# Mutations at the interface of a minibinder with an Acidimicrobiales protein

The target was a pyridoxamine 5'-phosphate oxidase N-terminal domain-containing protein from Acidimicrobiales. Its site comprised valine-rich β-strands bordered by prolines and charged residues, mostly arginines. The starting 94-residue minibinder met this surface with its first helix, a short strand and neighbouring loops.

Target sequence: MPSIPDSHVDLLIRPLPAVLVTVMPDRRPQASVVWVDYTDQILTLNTERGRRKTKNMERDPRATIVVVDPVDQHHYIELRCDVISTSETGALDHRDRLDATYVGPDHHSDPADDSAPRVIVTLEATGVHAYG

Starting design: HRRRRAYDSDDELDALMAELARLGARFIAELMINARSDEVKEEAKRILRSDESPEEIRRRLRKLARENGMSTEPMDRFFDFLDEFGFRFEFDFN

This is the structural model for those sequences.
């Protein structure tokens, strides 16, 4: 995976929502909001089977992610990615880490509230574009 | 003028995905991060999850933003882009 520049890596570590764009069956882009984990240079997100973004990524691995600095709209990072894997293994622990980052260390989602299996989506950036 | 289904080039698709992502990220940053209170954020989520038309969702979000001293420019650019290309946005939290 290409390096994320030091000037922008904080945008993937701070609890900032990311916008994920995936490809619909008719090849139109579809946007959604996700939380991302960037640990040990591995980019992942957590979702549920059956959601549109999940179906899109299973069919077409092309995905684009942007995170904007909320206090400086000119400071942002754009990652053009391919989905390289999806896995249910470890997905609840992965979500707990995202919950701790984005909500707080004492927050846990109740697995009984899930309507479908959680999955870890692993992404490899094939293009990294840092602005500002 | 070009047909909307002319996204046959991978370069054209990549460019549109990037622009949609950028406009969306600015819209979400204003609405979800820069909002002054959790109550405004929750109302915005409720509006985005509604079964209303995109036009009505936009109208309600614009009203919410103005009432709370937030910029409407990011949402206007985002929704204008969606309308121009017939793209979809699903407000789907983790």

All structures and effects on binding described here were computed, and none was measured. Each mutant was made from and compared with the working design, meaning the best design up to that point. Mutations always refer to the binder, while three-letter residue names refer to the target unless assigned to the binder.

## The first helix and the paired strand

The mutant M17E, G24W, D92N was expected to reduce affinity sharply. In the first helix, binder Met17 had contacted Val21, Thr22, Val23, Pro29 and Arg62 through Thr64. Glutamate kept only Val21 and Thr64 and lay near the like-charged Glu78, probably a poor setting for an acid. The tryptophan rested on Val19 and Val33, position 92 lost its salt bridges to Arg51 and Lys53, and the pose shifted. These effects could not be separated.

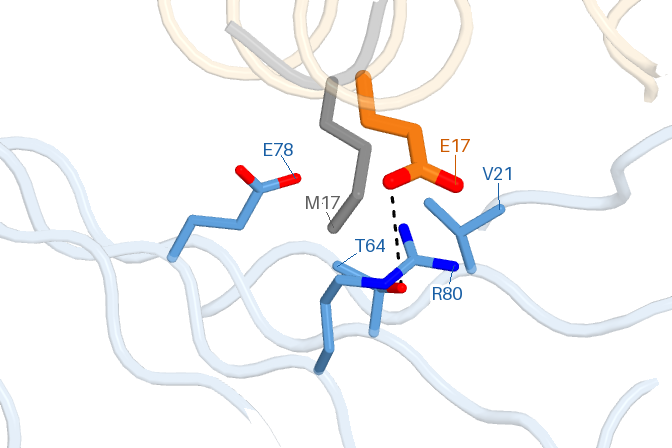
M17E near Val21, Thr64, Glu78 and Arg80, with the old binder laid onto the new pose, the old side chain gray, the new one orange and target residues blue. Throughout, dashed lines are the polar contacts of just the one model drawn; some don't hold up in repeat predictions, and the text doesn't count them.

L13S, F87Y and R88H together underperformed in silico. Serine gave up the leucine's packing against Val23, Pro29 and Arg62, plausibly uncovering nonpolar surface. In the binder's strand, position 88 lost its backbone hydrogen bond to Ala31, although the adjacent tyrosine added contact with Arg28.

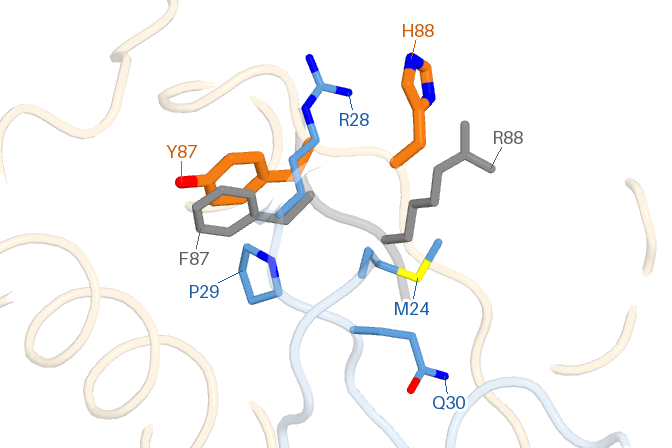
R88H and F87Y beside Met24, Arg28, Pro29 and Gln30.

Combining L13I, A25L and R88A was predicted to be severely damaging. Isoleucine lay against Arg27 and Arg62, leaving Val23 and Pro29. Leucine at helix position 25 exchanged Val19 for Val67, and binder Phe89 lost Val33, perhaps because added bulk disturbed the helix's seating. Alanine at 88 preserved the backbone pairing.

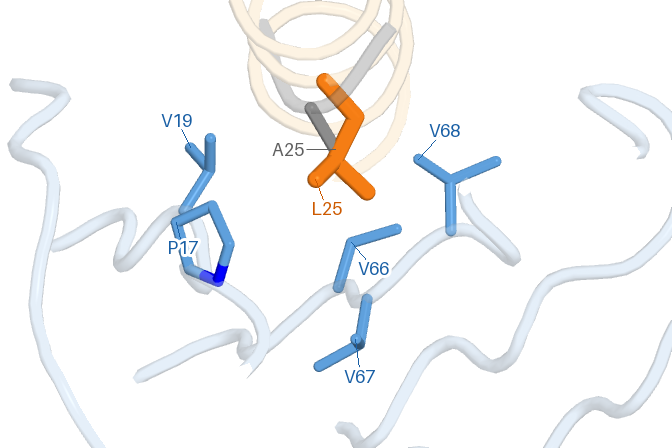
A25L among Pro17, Val19, Val66, Val67 and Val68.

D8V with F89Y and E90T was predicted to be tolerated, without gain, so the starting design remained in place. Valine made a backbone hydrogen bond to Arg27, and threonine added a hydrogen bond to Gln30. Possibly offsetting these, position 89 lost its packing on Ala31 and Val33, and position 88 came unpaired from Ala31.

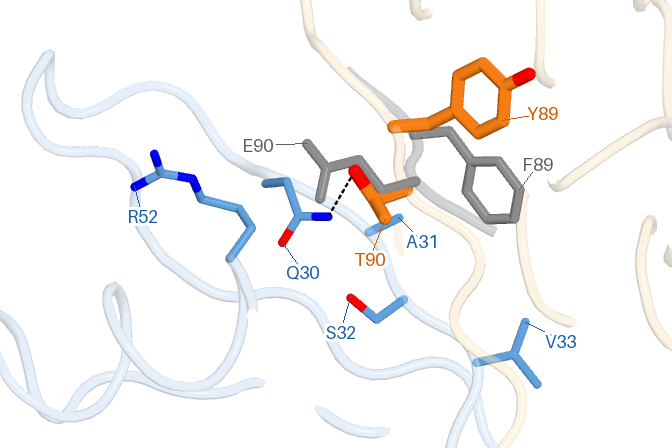
E90T and F89Y alongside Gln30 through Val33 and Arg52.

## The loops flanking the strand

The mutant D8E, F87L, F91Y was expected to enhance affinity and became the working design. Its mutated residues did not explain why: glutamate made no lasting contact, leucine only grazed Arg28 and Pro29, and tyrosine lay on Val33 as phenylalanine had. The benefit may have arisen along the helix, where binder Asp14 gained a salt bridge to Arg80, binder Leu13 reached Arg27, and binder Ala29 reached Val68.

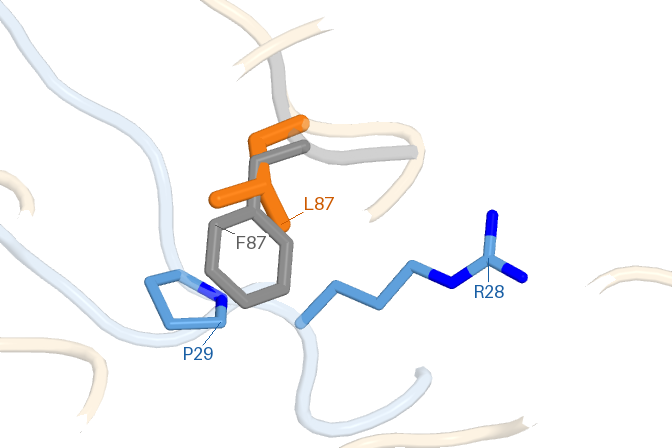
F87L next to Arg28 and Pro29.

I33A, G86W and L87W were together expected to hurt. The loop tryptophans added a backbone hydrogen bond to Arg28 and packing against Arg28 and Pro29. However, alanine near the helix's end kept Pro70 but no longer reached Pro17, and the Arg80 salt bridge disappeared. These losses may have outweighed the new loop contacts.

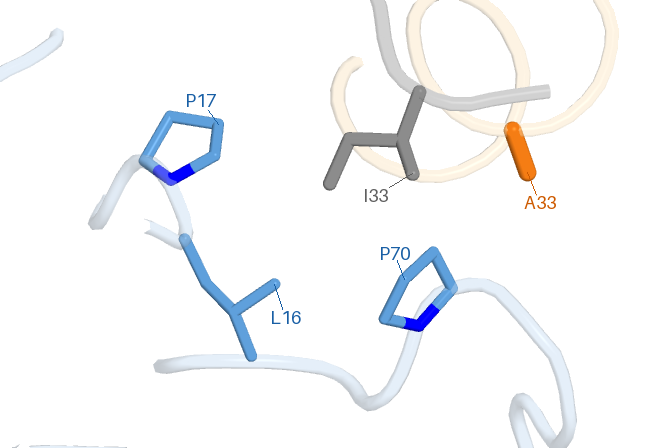
I33A facing Leu16, Pro17 and Pro70.

Y7P, L20A and R88S left predicted affinity essentially unchanged and were not retained. Alanine surrendered the helix leucine's packing on Val21 and Pro29 through Ala31. Serine kept the Ala31 pairing, losing Met24 but removing a positive charge near Arg52. Binder Arg4, Pro7 and Ser9 formed backbone hydrogen bonds to Arg27 or Arg28, which may have compensated for the lost packing.

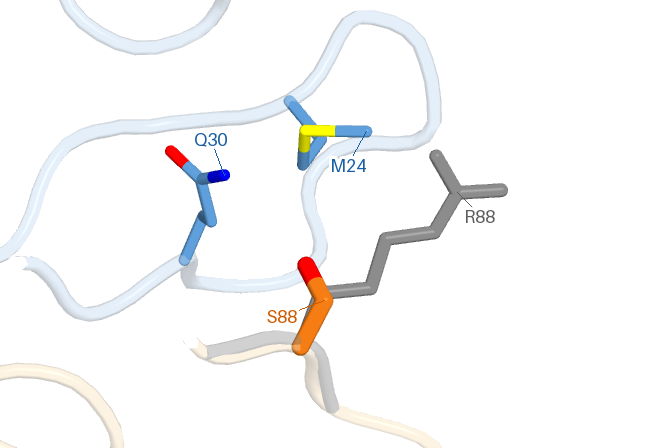
R88S with Met24 and Gln30.

The combination R26L, L87I, F89Y was predicted to be damaging. Leucine made firmer contact with Val68 and Gln73, as did isoleucine with Pro29, but tyrosine abandoned the phenylalanine's site on Ala31 through Val33. Binder Leu13 and Met17 also lost Pro29. Because F89Y had appeared in a tolerated mutant, any cost of its hydroxyl seemed to depend on context.

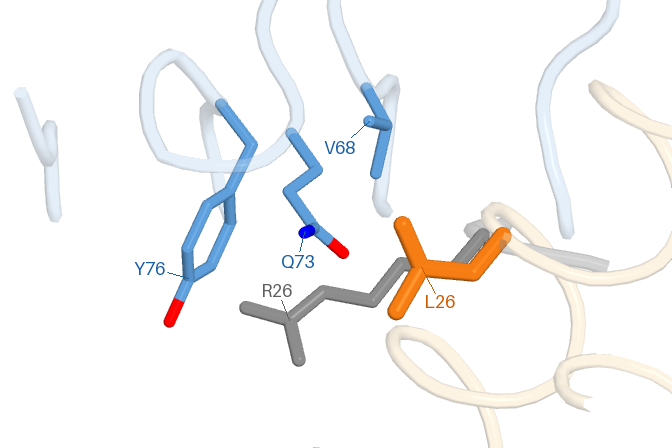
R26L near Val68, Gln73 and Tyr76.

Y7P, R88T and F93P outperformed the working design in silico and were carried forward. Proline at 93 spanned Val33, Val34 and Trp35, where phenylalanine had met only Trp35, and its ring may also have stiffened the tail. Threonine, which suits β-strands, kept the Ala31 pairing without a charge near Arg52. The N-terminal backbone bonds to Arg27 and Arg28 formed again, as in the earlier, neutral Y7P mutant. No single mutation could be credited.

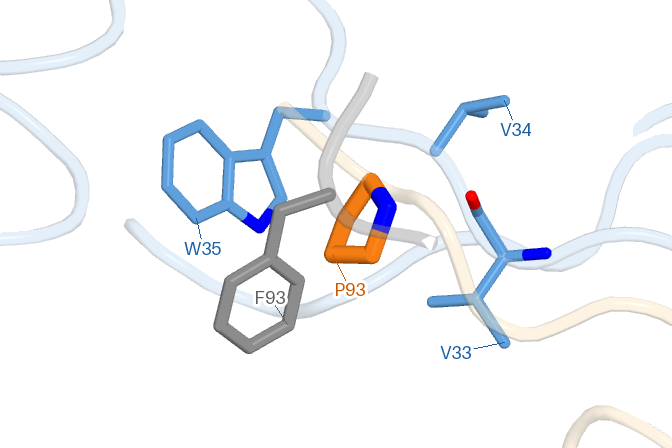
F93P against Val33, Val34 and Trp35.

## The charged rim

R4K, D14E and F85H were predicted to be neutral and were set aside. Lysine preserved the backbone bond to Arg28, and glutamate the salt bridge to Arg80, consistent with their conserved charges. Position 85 lost its backbone bond to Arg28, but binder Gly86 gained one.

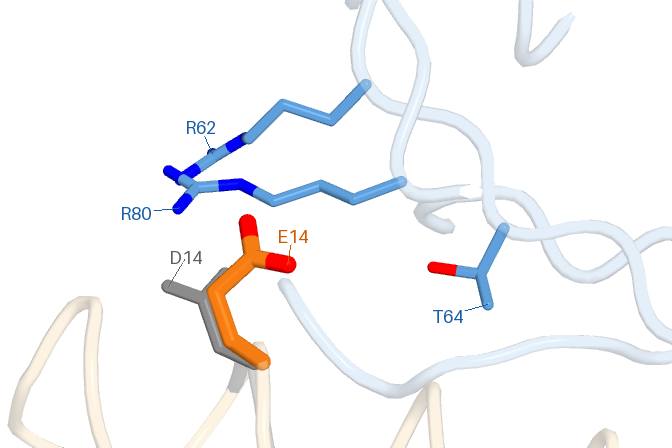
D14E beside Arg62, Thr64 and Arg80.

The mutant L13Y, A29F, D92W underperformed in silico by a wide margin. Tyrosine kept Val23 and Pro29 but traded Arg27 for Arg62, and binder Pro7 and Ser9 also lost Arg27, suggesting that the larger ring disturbed this corner. Phenylalanine added Pro70. Tryptophan removed the tail's salt bridge to Lys53, a second possible cost.

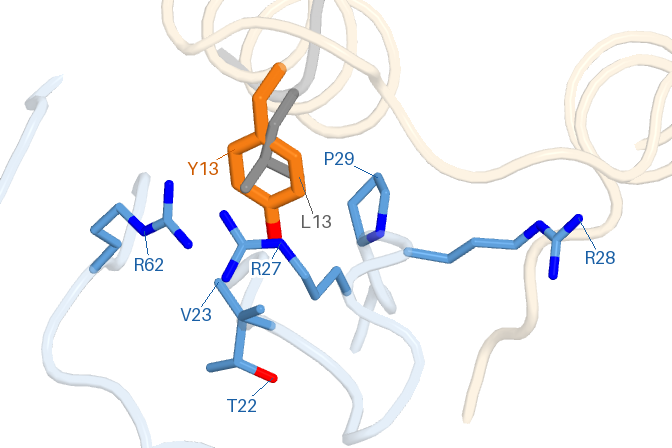
L13Y amid Thr22, Val23, Arg27, Arg28, Pro29 and Arg62.

D14Y, R22I and N34I were expected neither to help nor to hurt, and were not kept. Salt bridges to Arg80 and Glu78 gave way to packing, by tyrosine on Arg62 and Arg80 and by binder Ile22 on Val66 and Tyr76. Position 34 released Pro70. Nonpolar contact apparently could replace these ion pairs.

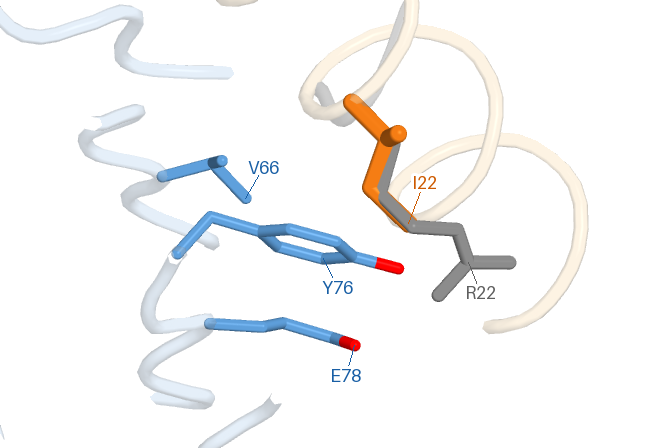
R22I near Val66, Tyr76 and Glu78.

With D10E, A18S and E90L, computed affinity stayed level and the working design stood. The longer acid still bridged Arg27 and Arg62, and serine added a hydrogen bond to Glu78. Leucine reached Arg52 while maintaining the pairing with Ala31 and Val33, which used only backbone atoms.

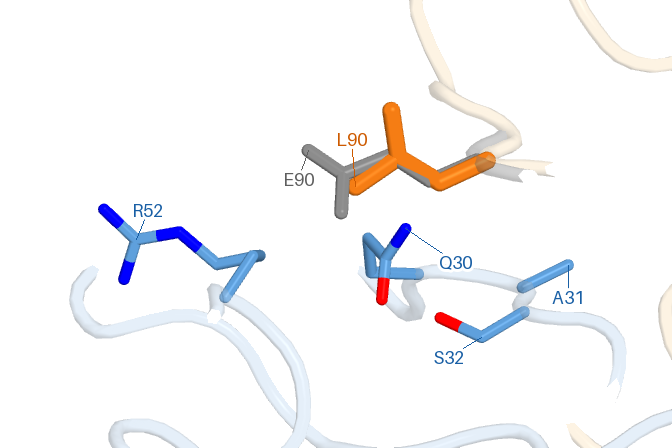
E90L alongside Gln30, Ala31, Ser32 and Arg52.

## The outer loops and the helix end

A6L, E8Y and N34D were predicted to be tolerated but were not adopted. Position 6 lost Arg28, and binder Pro7 and Ser9 lost Arg27, while the tyrosine engaged both arginines, possibly standing in for them. Aspartate at 34 gave up the hydrogen bond to the Pro70 backbone.

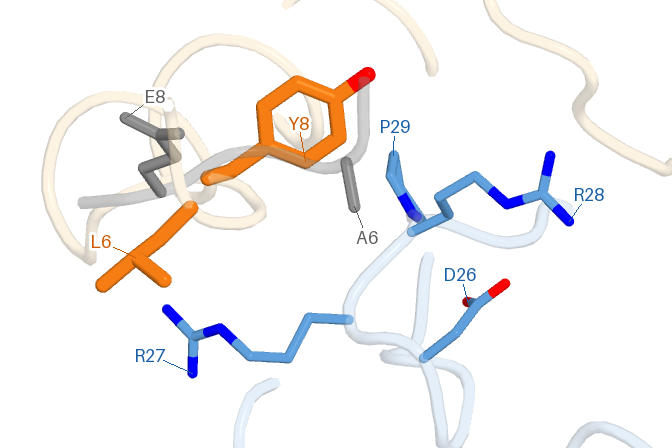
E8Y and A6L beside Asp26 through Pro29.

The mutant R3P, I28M, I33Y roughly matched the working design in silico and did not replace it. Position 3 had no persistent contact before or after. Methionine covered Pro17 and Val33 as the similarly nonpolar isoleucine had, and tyrosine kept Pro70 while exchanging Pro17 for Val71.

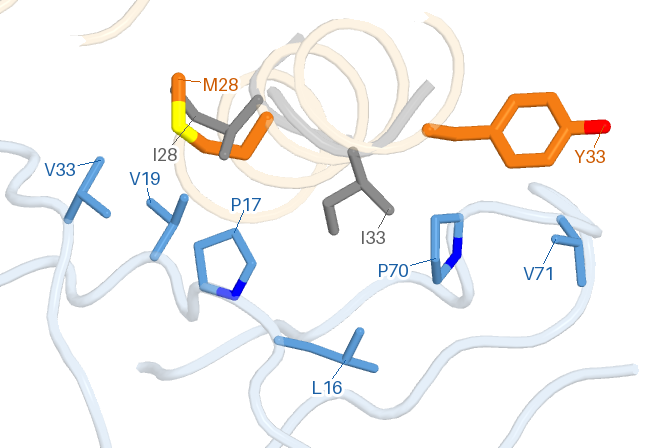
I28M and I33Y with Leu16, Pro17, Val19, Val33, Pro70 and Val71.

Little change in affinity was expected from N34Q, T88S and D92N, which were not carried forward. Glutamine lost Pro70, serine stayed paired with Ala31, and asparagine replaced the Lys53 salt bridge with a hydrogen bond. The charge at 92 thus seemed dispensable here, pointing tentatively to M17E or G24W as the first mutant's liability.

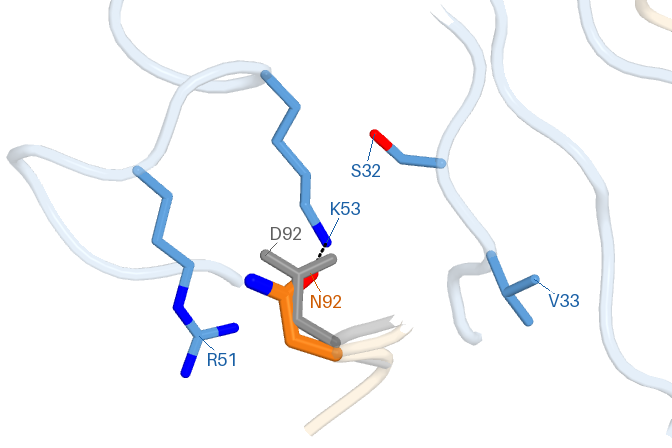
D92N near Ser32, Val33, Arg51 and Lys53.

## The centre of the helix face

L16I, M17Q and A25V were expected to reduce affinity. Isoleucine retained Pro29. Glutamine hydrogen-bonded to the Val21 backbone but kept only Val21 and Pro29 from the methionine's broad footprint. Valine added Val67, while binder Ala29 lost Val68. Polarity at 17 and bulk at 25 were both plausible causes, in line with M17E and A25L.

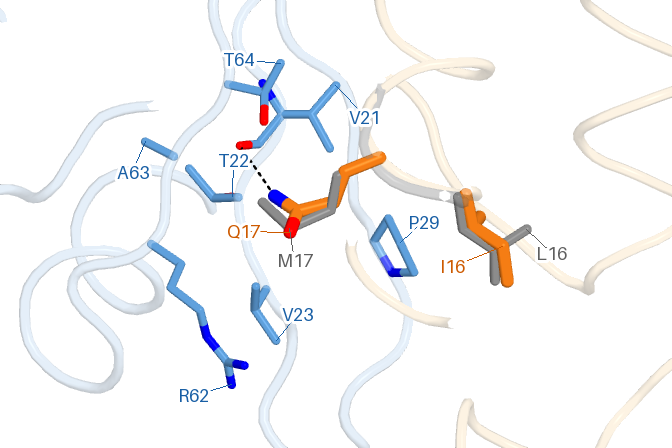
M17Q and L16I against Val21 through Val23, Pro29 and Arg62 through Thr64.

The mutant R3H, L20A, L87M was predicted to be neutral and was not retained. Histidine merely brushed Arg28, and position 87 moved from Arg28 to Pro29. As with the previous L20A mutant, the leucine's packing vanished and binder Phe78 reached Ala31, perhaps filling part of the vacancy.

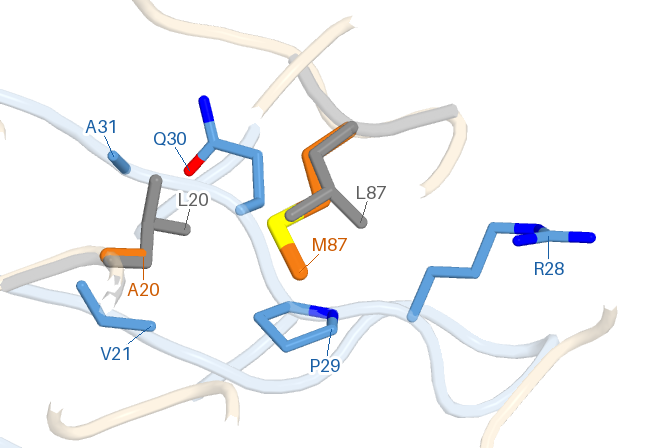
L20A and L87M near Val21 and Arg28 through Ala31.

## The interface as a whole

The best design overall carried Y7P, D8E, F87L, R88T, F91Y and F93P. It outperformed the starting design in silico, and its interface was modelled with confidence.

Final design: HRRRRAPESDDELDALMAELARLGARFIAELMINARSDEVKEEAKRILRSDESPEEIRRRLRKLARENGMSTEPMDRFFDFLDEFGLTFEYDPN

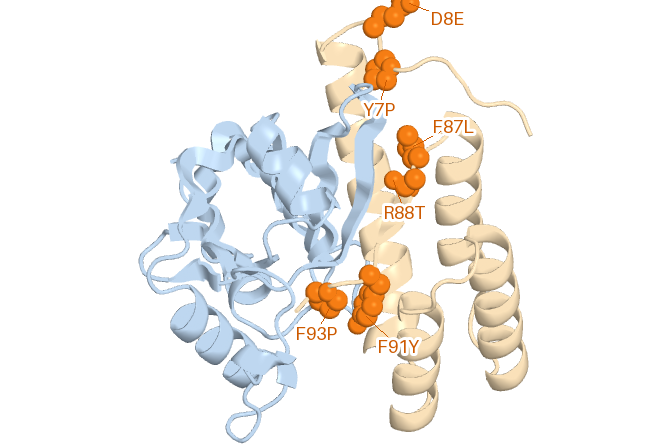
The final complex, with the target pale blue, the binder pale orange and side chains that differ from the start as orange spheres.

The predictions favored a helix fitted closely to the target's nonpolar strands, with binder Leu13 on Val23 and Pro29, binder Met17 spanning Val21 to Thr64, and the small binder Ala25 against Val19, Val66 and Val68. Every mutant altering one of these underperformed, although each carried other mutations too. They also favored a strand paired through its backbone with Ala31 and Val33. In the best design, this segment had threonine at 88, aromatic rings at 89 and 91, and proline at 93 beside Trp35.

At the rim, the preferred design kept an acid at binder position 10 by Arg27 and Arg62, and backbone bonds from its N-terminal loop to Arg27 and Arg28. Positions 14, 20, 22, 34 and 90 accepted quite different side chains, and 92 accepted asparagine. The predictions argued against polar residues at 17, larger ones at 25, and small, β-branched or aromatic replacements at 13. Every mutant introducing tryptophan at the interface was also expected to hurt.